# Substitutions in a minibinder against a DUF615 domain-containing protein

The target is a DUF615 domain-containing protein from Gammaproteobacteria.

Target sequence: MNSKPSKSAKKREAQAIDSLANRLLALTDEQLASIPVRDELRDVIMATRKMTSRSALRRQRLYLAKQLRNTDCTEIRDACNKMDRSKRGEQRLFHQAEKWRDRFLSERSAALTAFSNVTGRDCERLQQLVDDLGRNMPESRERQLGREIFREIHTELSAVVQDNAPNL

Starting minibinder: MSLEDLSPEEYEANAKRYVAEYMELAREALRTGSPEDIEKAREMRRKIRTDHPVWALAIPDDLEELQ

The two are predicted to dock like this:
Amino acid sequence: MNSKPSKSAKKREAQAIDSLANRLLALTDEQLASIPVRDELRDVIMATRKMTSRSALRRQRLYLAKQLRNTDCTEIRDACNKMDRSKRGEQRLFHQAEKWRDRFLSERSAALTAFSNVTGRDCERLQQLVDDLGRNMPESRERQLGREIFREIHTELSAVVQDNAPNL
Amino acid sequence: MSLEDLSPEEYEANAKRYVAEYMELAREALRTGSPEDIEKAREMRRKIRTDHPVWALAIPDDLEELQ
Repeated sequence: MNSKPSKSAKKREAQAIDSLANRLLALTDEQLASIPVRDELRDVIMATRKMTSRSALRRQRLYLAKQLRNTDCTEIRDACNKMDRSKRGEQRLFHQAEKWRDRFLSERSAALTAFSNVTGRDCERLQQLVDDLGRNMPESRERQLGREIFREIHTELSAVVQDNAPNL
Repeated sequence: MSLEDLSPEEYEANAKRYVAEYMELAREALRTGSPEDIEKAREMRRKIRTDHPVWALAIPDDLEELQ
């Protein structure tokens, strides 16, 4: 019968706690605000992040790990994982919006046609912005239009994500 | 057939079919935990990211996000 915890299983649990502690210490104040930690633990994390001494950081990280071992970390871990997924998704969306904006600026109407085909969406605002693009346009105006085009592309791509996200 | 030859409607149908196939592979991989099943799902995700990069935005980065 192989149901009893092994030395390897205890090591993996300790490593998971250490990893969570390190993750929490890497958060910004705004990110930490979204994590369901009790106020005492939140204060420890915030104070530890400001430390510059290697020995002080080590001691405080060990203290945090000890507190986490005595806490049910399910909600904390779930919130961290959700935040990580959201951040990666936002980065991919931003990258696609940048690539499409560059295509719009170089290909104009052809880019709009391609974008509408791949998204299945018609955006009147993007059509208007493409109509405003000119070859002899001042650089400041082109940058402004580029930002507006990016914003509209980002909105349309966000809708594609919402409409087609796998439901669980 | 090349994706450049597809009509907009055919392109969308192709994308939806690929996403549906990915979802089935990912769910099986999560059920079994098998490295072979995980790789099948990841390979399909790479194909979608290549052929349908906009539709790939709706696909989570980790398989566990589908639970």

All structures and binding effects described here are computed, and none is measured.

## Round 1

What does E12M+R49A do in the binder's first two helices?

Predicted affinity increases, and this variant becomes the parent sequence. Glu12 has no stable partner, whereas Met12 rests against target Thr119 and Gly120. Ala49 removes a positive charge near target Arg92, although binder Arg45 now lies near that arginine. Added packing or reduced repulsion could explain the gain.

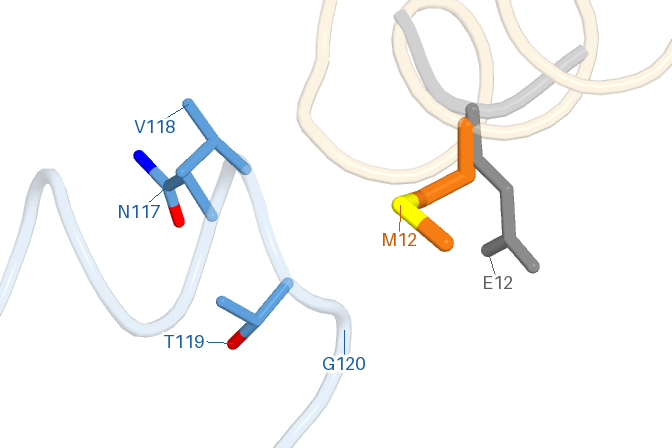
E12M beside target Asn117, Val118, Thr119 and Gly120, with the old side chain gray, the new one orange and the target's residues blue. Dashes in these pictures mark polar contacts in a single prediction; the text goes by what most predictions agree on, which may be fewer bonds.

## Round 2

How does N14Q+W55Y, in helices 1 and 3, compare?

The pair is predicted to be helpful and is carried forward. Position 14 makes no lasting contact either way. Tyr55 keeps tryptophan's hydrogen bond to the target's Val118 backbone and its contact with Asn164, and adds packing against Val118 and Val160. The smaller ring may fit better, though binder Met12 loses target Thr119 and binder Leu57 loses target Leu157.

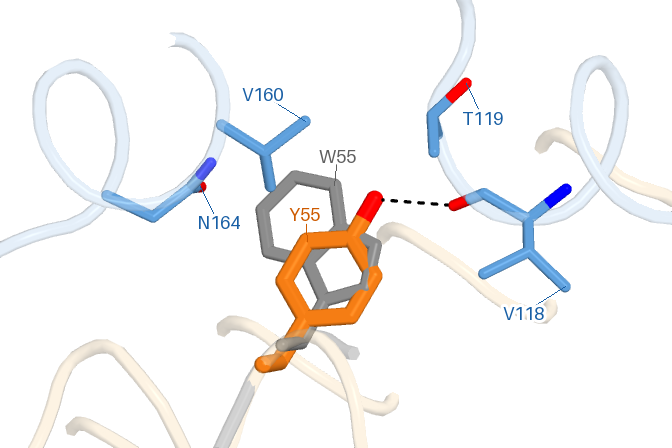
W55Y with target Val118, Thr119, Val160 and Asn164.

## Round 3

What follows from K16R+P53M, also in helices 1 and 3?

Predicted affinity decreases sharply, so the parent sequence stays. Binder Lys16 and Pro53 only graze target Asn164 and Gln96, respectively, yet the variant cannot be placed reliably. Such light contacts do not explain the loss.

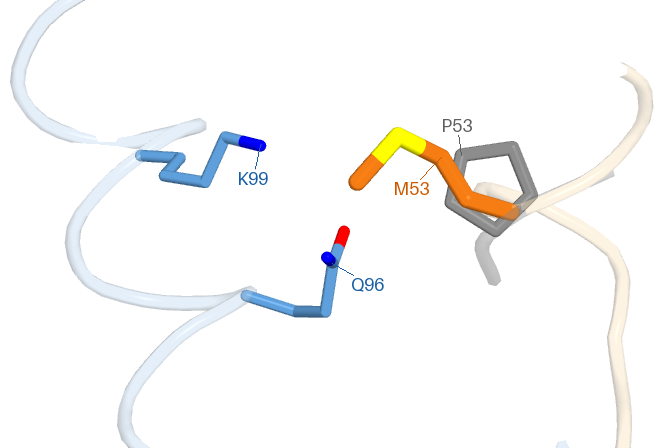
P53M overlaid on the parent's pose, near target Gln96 and Lys99.

## Round 4

How does the binder respond to R45Y+L57T, in helices 2 and 3?

This is predicted to be very harmful and is dropped. In the parent, Leu57 nestles among target Arg92, Leu93, Gln96 and Val161. The variant sits differently, with Thr57 against target Arg85 and Ser86 and Tyr45 just brushing Arg85. Small, polar threonine may be unable to replace leucine as an anchor.

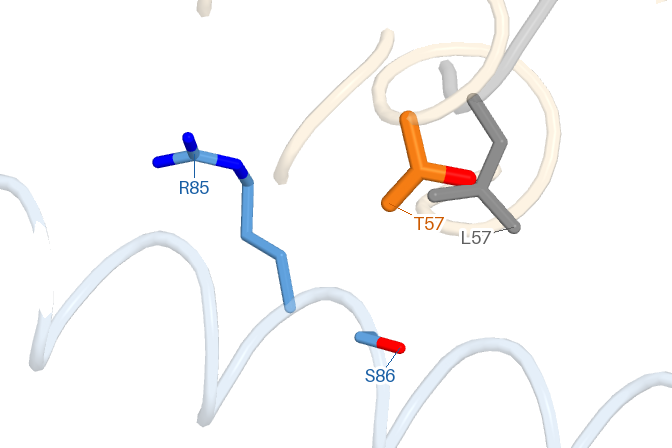
L57T near target Arg85 and Ser86, with the old binder overlaid on the new pose.

## Round 5

What happens with D61L+E65N in the final loop?

A large decrease in predicted affinity rules it out. The parent's Asp61 and Glu65 form salt bridges with target Arg92 and Arg88, respectively, and the variant has no dependable pose. Removing both acids may leave the loop poorly matched to this positive surface.

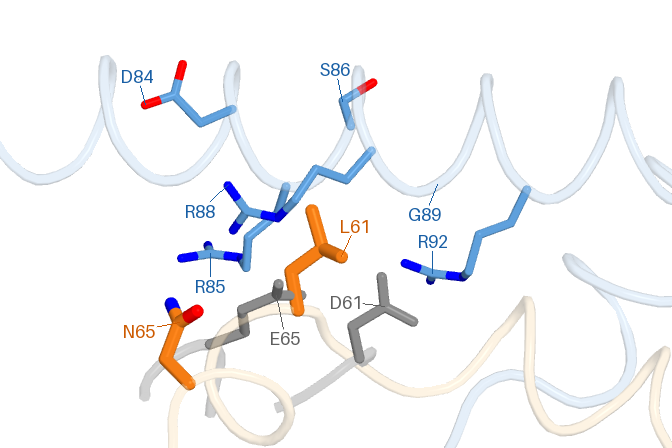
D61L+E65N overlaid on the parent's pose, near target Arg85, Arg88 and Arg92.

## Round 6

Where does R45I+L57P lead?

It is predicted to be strongly harmful, and the parent stands. No convincing complex emerges. Ile45 removes a like charge near target Arg92, but Pro57 gives up leucine's reach and, lacking a backbone NH, may distort helix 3.

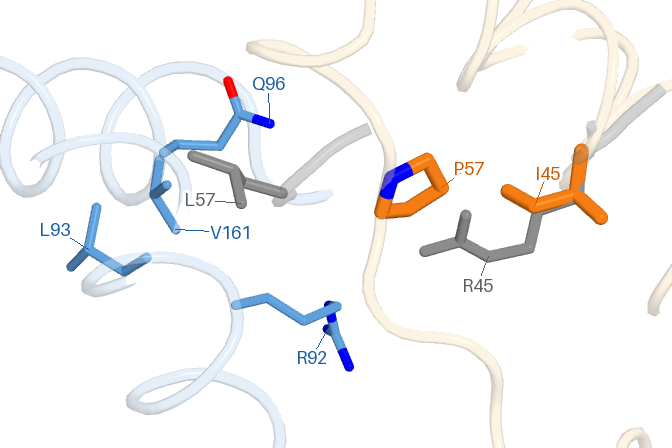
R45I+L57P overlaid on the parent's pose, near target Arg92, Leu93, Gln96 and Val161.

## Round 7

Does E4K+S7T, in the opening loop, matter?

Predicted affinity increases, making this the new parent sequence. Neither position contacts the target consistently before or after, so the contacts offer no explanation.

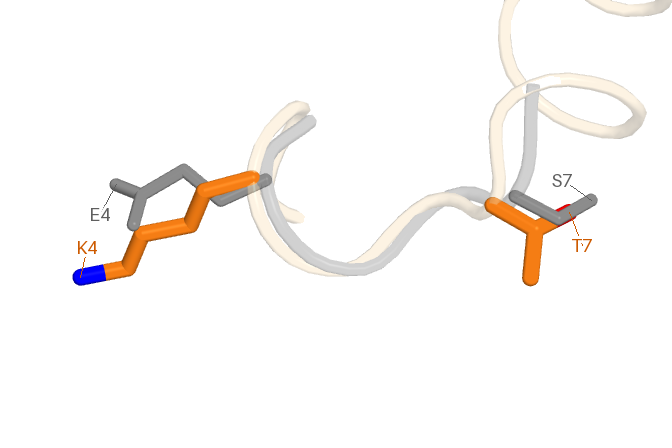
E4K+S7T, with no target residue close enough to draw.

## Round 8

What does P8S+M23R do in helix 1?

It is predicted to be harmless but brings no clear gain, and is not kept. Ser8 retains proline's contact with target Asn117 and hydrogen-bonds to its backbone. Arg23 retains methionine's contact with target Pro166, touches Ala165 and bonds to the Asn164 backbone. These gains may be offset as binder Arg27 loses its hydrogen bond to target Asn167 and binder Ile59 leaves Pro166.

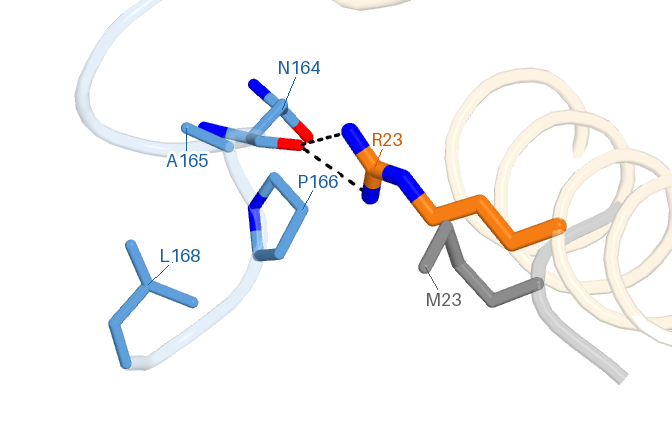
M23R with target Asn164, Ala165, Pro166 and Leu168.

## Round 9

How does helix 3 take L57M+A58W?

Predicted affinity decreases steeply, and the pair is discarded. The parent's Leu57 meets target Leu93 and its neighbors, while Ala58 lies against target Asn164; the variant's placement is uncertain. Tryptophan may be too bulky, or flexible methionine a poorer fit.

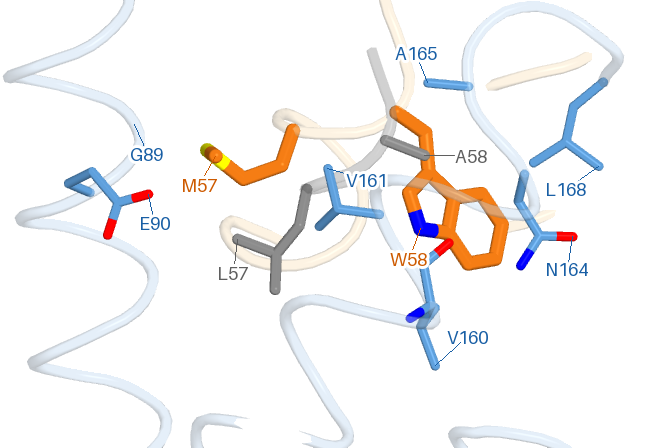
L57M+A58W near target Val160, Val161, Asn164 and Ala165.

## Round 10

What is the effect of P53R+E65A?

The prediction is very harmful, leaving the parent unchanged. No trustworthy pose is found. Ala65 removes an acid that lies against target Arg85, and Arg53 replaces a proline at the edge of target Gln96. Both make the binder more positive, which may suit this arginine-rich face poorly.

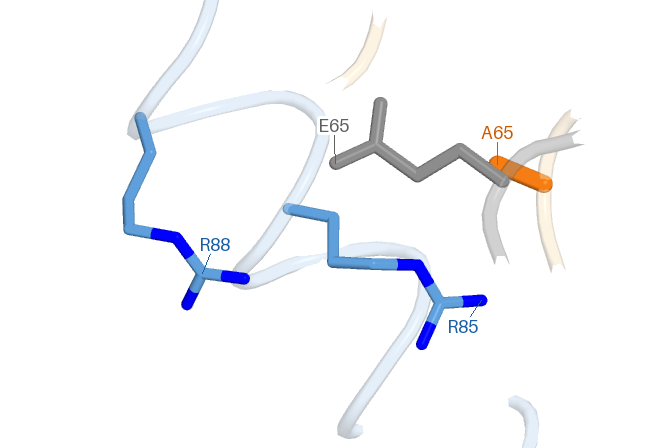
E65A overlaid on the parent's pose, near target Arg85 and Arg88.

## Round 11

How does Y55I+D61Y fare?

Predicted affinity decreases greatly, so it is set aside. Ile55 cannot make tyrosine's hydrogen bond to target Val118 and only skims Val160 and Asn164. Tyr61 touches target Arg92 without aspartate's salt bridge. Since the bridge proves dispensable in a later variant, the loss at position 55 is a plausible cause.

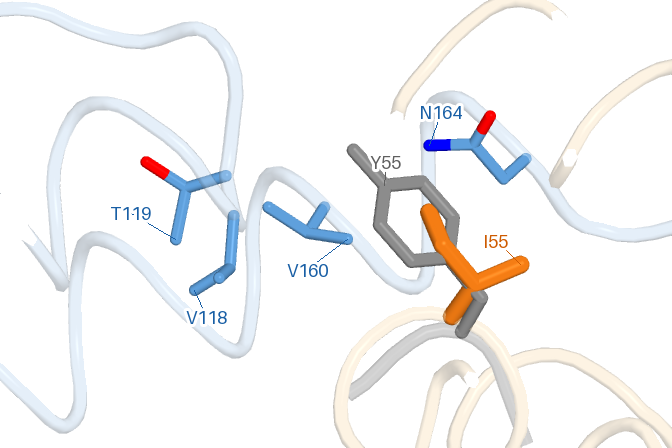
Y55I with target Val118, Thr119, Val160 and Asn164.

## Round 12

What comes of Y55F+L57A?

The combination is predicted to be severely harmful and is not adopted. Its binding arrangement is unresolved. Phe55 lacks the hydroxyl that bonds to target Val118, and Ala57 removes most of the side chain facing target Leu93 and Val161. Either loss could be responsible.

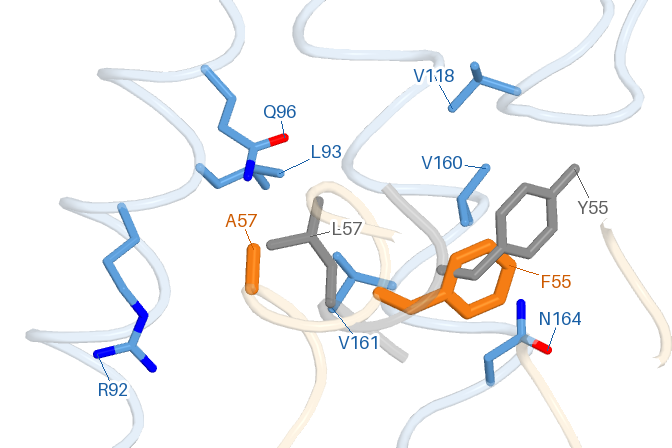
Y55F+L57A near target Arg92, Leu93, Gln96, Val118 and Val160.

## Round 13

What about M12L+L57V, which exchanges hydrophobic residues?

Predicted affinity decreases markedly, and the parent remains. Leu12 extends methionine's contact with target Gly120 to Val118 and Thr119. Val57 keeps target Leu93, Gln96 and Val161 but loses Arg92, while binder Tyr55 stops packing against Val118. Shorter valine may shift how helix 3 sits.

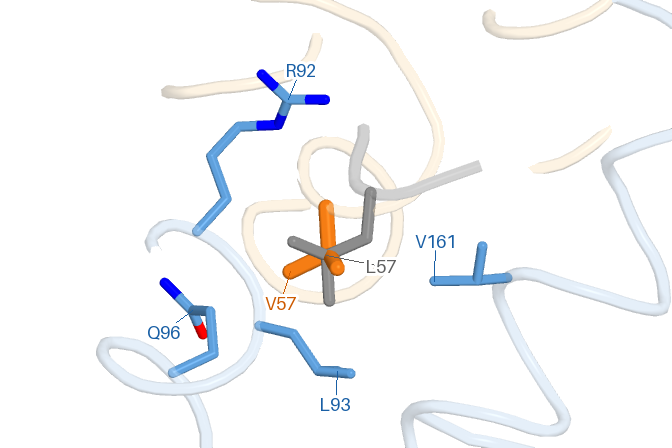
L57V with target Arg92, Leu93, Gln96 and Val161.

## Round 14

How does L57V+A58L compare with the parent?

It too is predicted to be very harmful and is dropped. Val57 gains a backbone hydrogen bond to target Arg92 but loses Val161. Leu58 reaches beyond target Asn164 to Val161 and Pro166, while binder Ile59 loses Pro166. Extra bulk next door apparently does not replace Leu57.

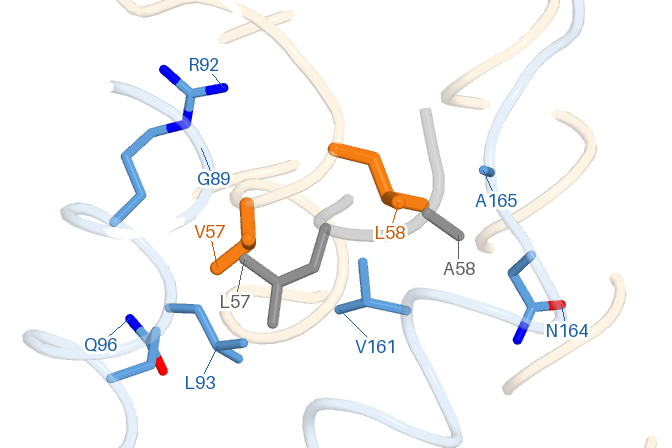
L57V+A58L near target Arg92, Leu93, Gln96, Val161 and Asn164.

## Round 15

What does V54S+Y55F do in helix 3?

A steep decrease in predicted affinity keeps the parent in place. The variant cannot be positioned with confidence. Ser54 puts a polar group where valine meets hydrophobic target Val118 and Leu157, and Phe55 again removes the hydrogen-bonding hydroxyl. Both may contribute.

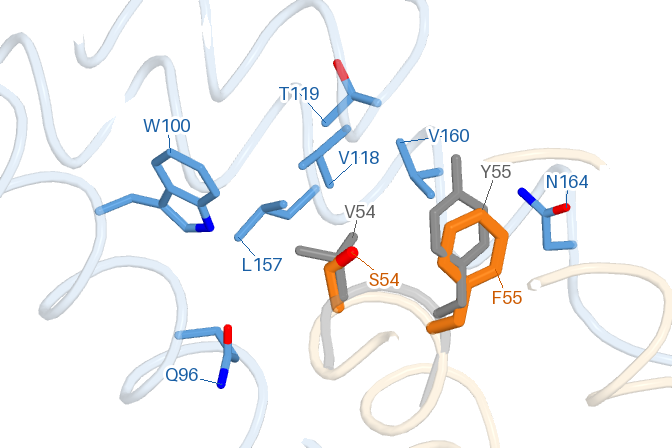
V54S+Y55F overlaid on the parent's pose, near target Val118, Leu157, Val160 and Asn164.

## Round 16

How does the final loop respond to D61H+L66G?

The pair is predicted to be harmful and is not retained. His61 trades the salt bridge with target Arg92 for a hydrogen bond and also touches Arg85. Gly66 gives up leucine's contact with target Leu168, and binder Arg27, Ile59 and Glu65 lose contacts too. Glycine may loosen the tail, though its effect is not isolated.

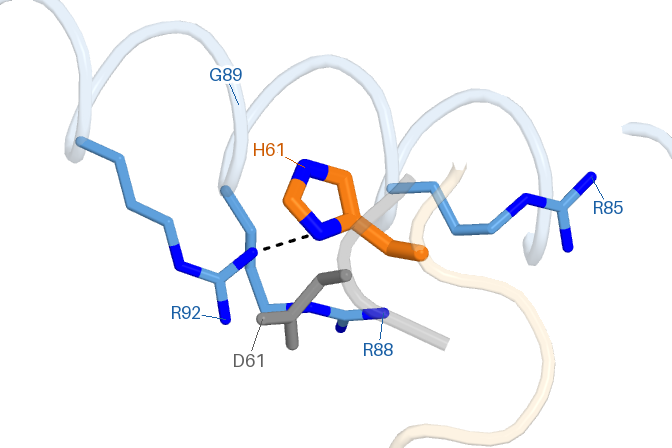
D61H with target Arg85, Arg88, Gly89 and Arg92.

## Round 17

What results from P53S+D61Q?

Predicted affinity is essentially unchanged, so the parent stays. Ser53, like proline, only grazes target Gln96. Gln61 still lies against target Arg92 without a salt bridge, suggesting that a neutral polar side chain can suffice here.

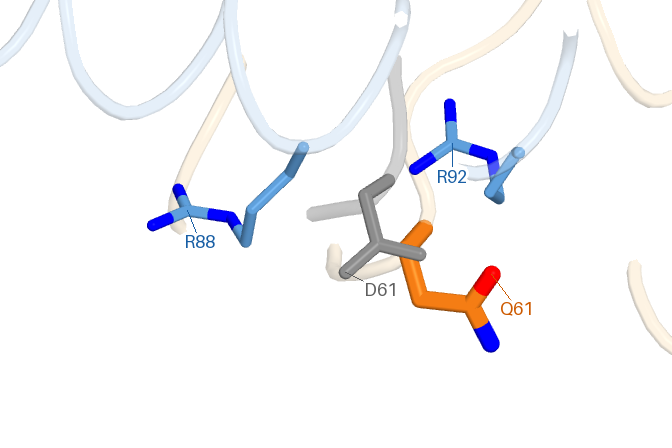
D61Q with target Arg88 and Arg92.

## Round 18

What happens with V54S+Y55R?

This is predicted to be strongly harmful and is discarded. No reliable pose appears. Ser54 again sacrifices hydrophobic surface facing target Val118 and Leu157. Arg55 can donate hydrogen bonds, but a flexible, charged chain probably replaces the ring poorly beside target Val160.

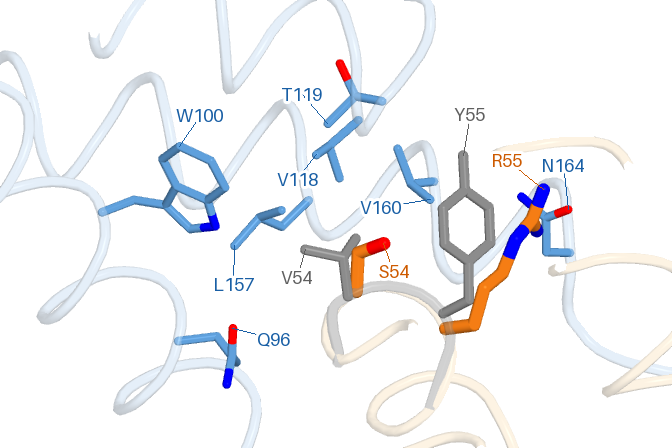
V54S+Y55R overlaid on the parent's pose, near target Val118, Leu157, Val160 and Asn164.

## What the predictions favor

The best design comes from round 7 and carries E4K+S7T+E12M+N14Q+R49A+W55Y. Its modelled interface is confident, and its predicted affinity is far above the starting design's.

Final sequence: MSLKDLTPEEYMAQAKRYVAEYMELAREALRTGSPEDIEKAREMRRKIATDHPVYALAIPDDLEELQ

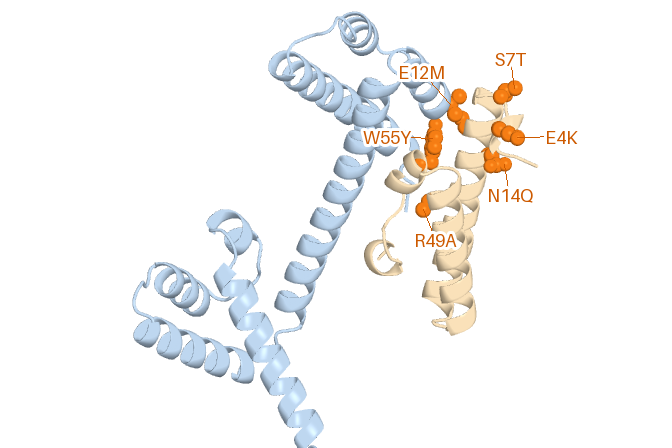
The final complex, with the target pale blue, the binder pale orange and side chains that differ from the start as orange spheres.

Because substitutions come in pairs, each position's preference is an inference. Helix 3 appears to carry the interface. The predictions favor hydrophobic Val54 against target Val118 and Leu157, an aromatic hydrogen-bond donor such as Tyr55 for the Val118 backbone, and Leu57 among target Arg92, Leu93, Gln96 and Val161, with small Ala58 beside target Asn164.

Around this core, they favor Met12 against target Gly120, uncharged Ala49, acidic Glu65 near target Arg85 and Leu66 against target Leu168. Binder position 61 accepts aspartate or glutamine, and position 53 proline or serine.

They argue against replacing binder Leu57, making position 54 polar, removing the ring or donor at 55, enlarging 53 or 58, and stripping both Asp61 and Glu65 from the loop facing the target's arginines.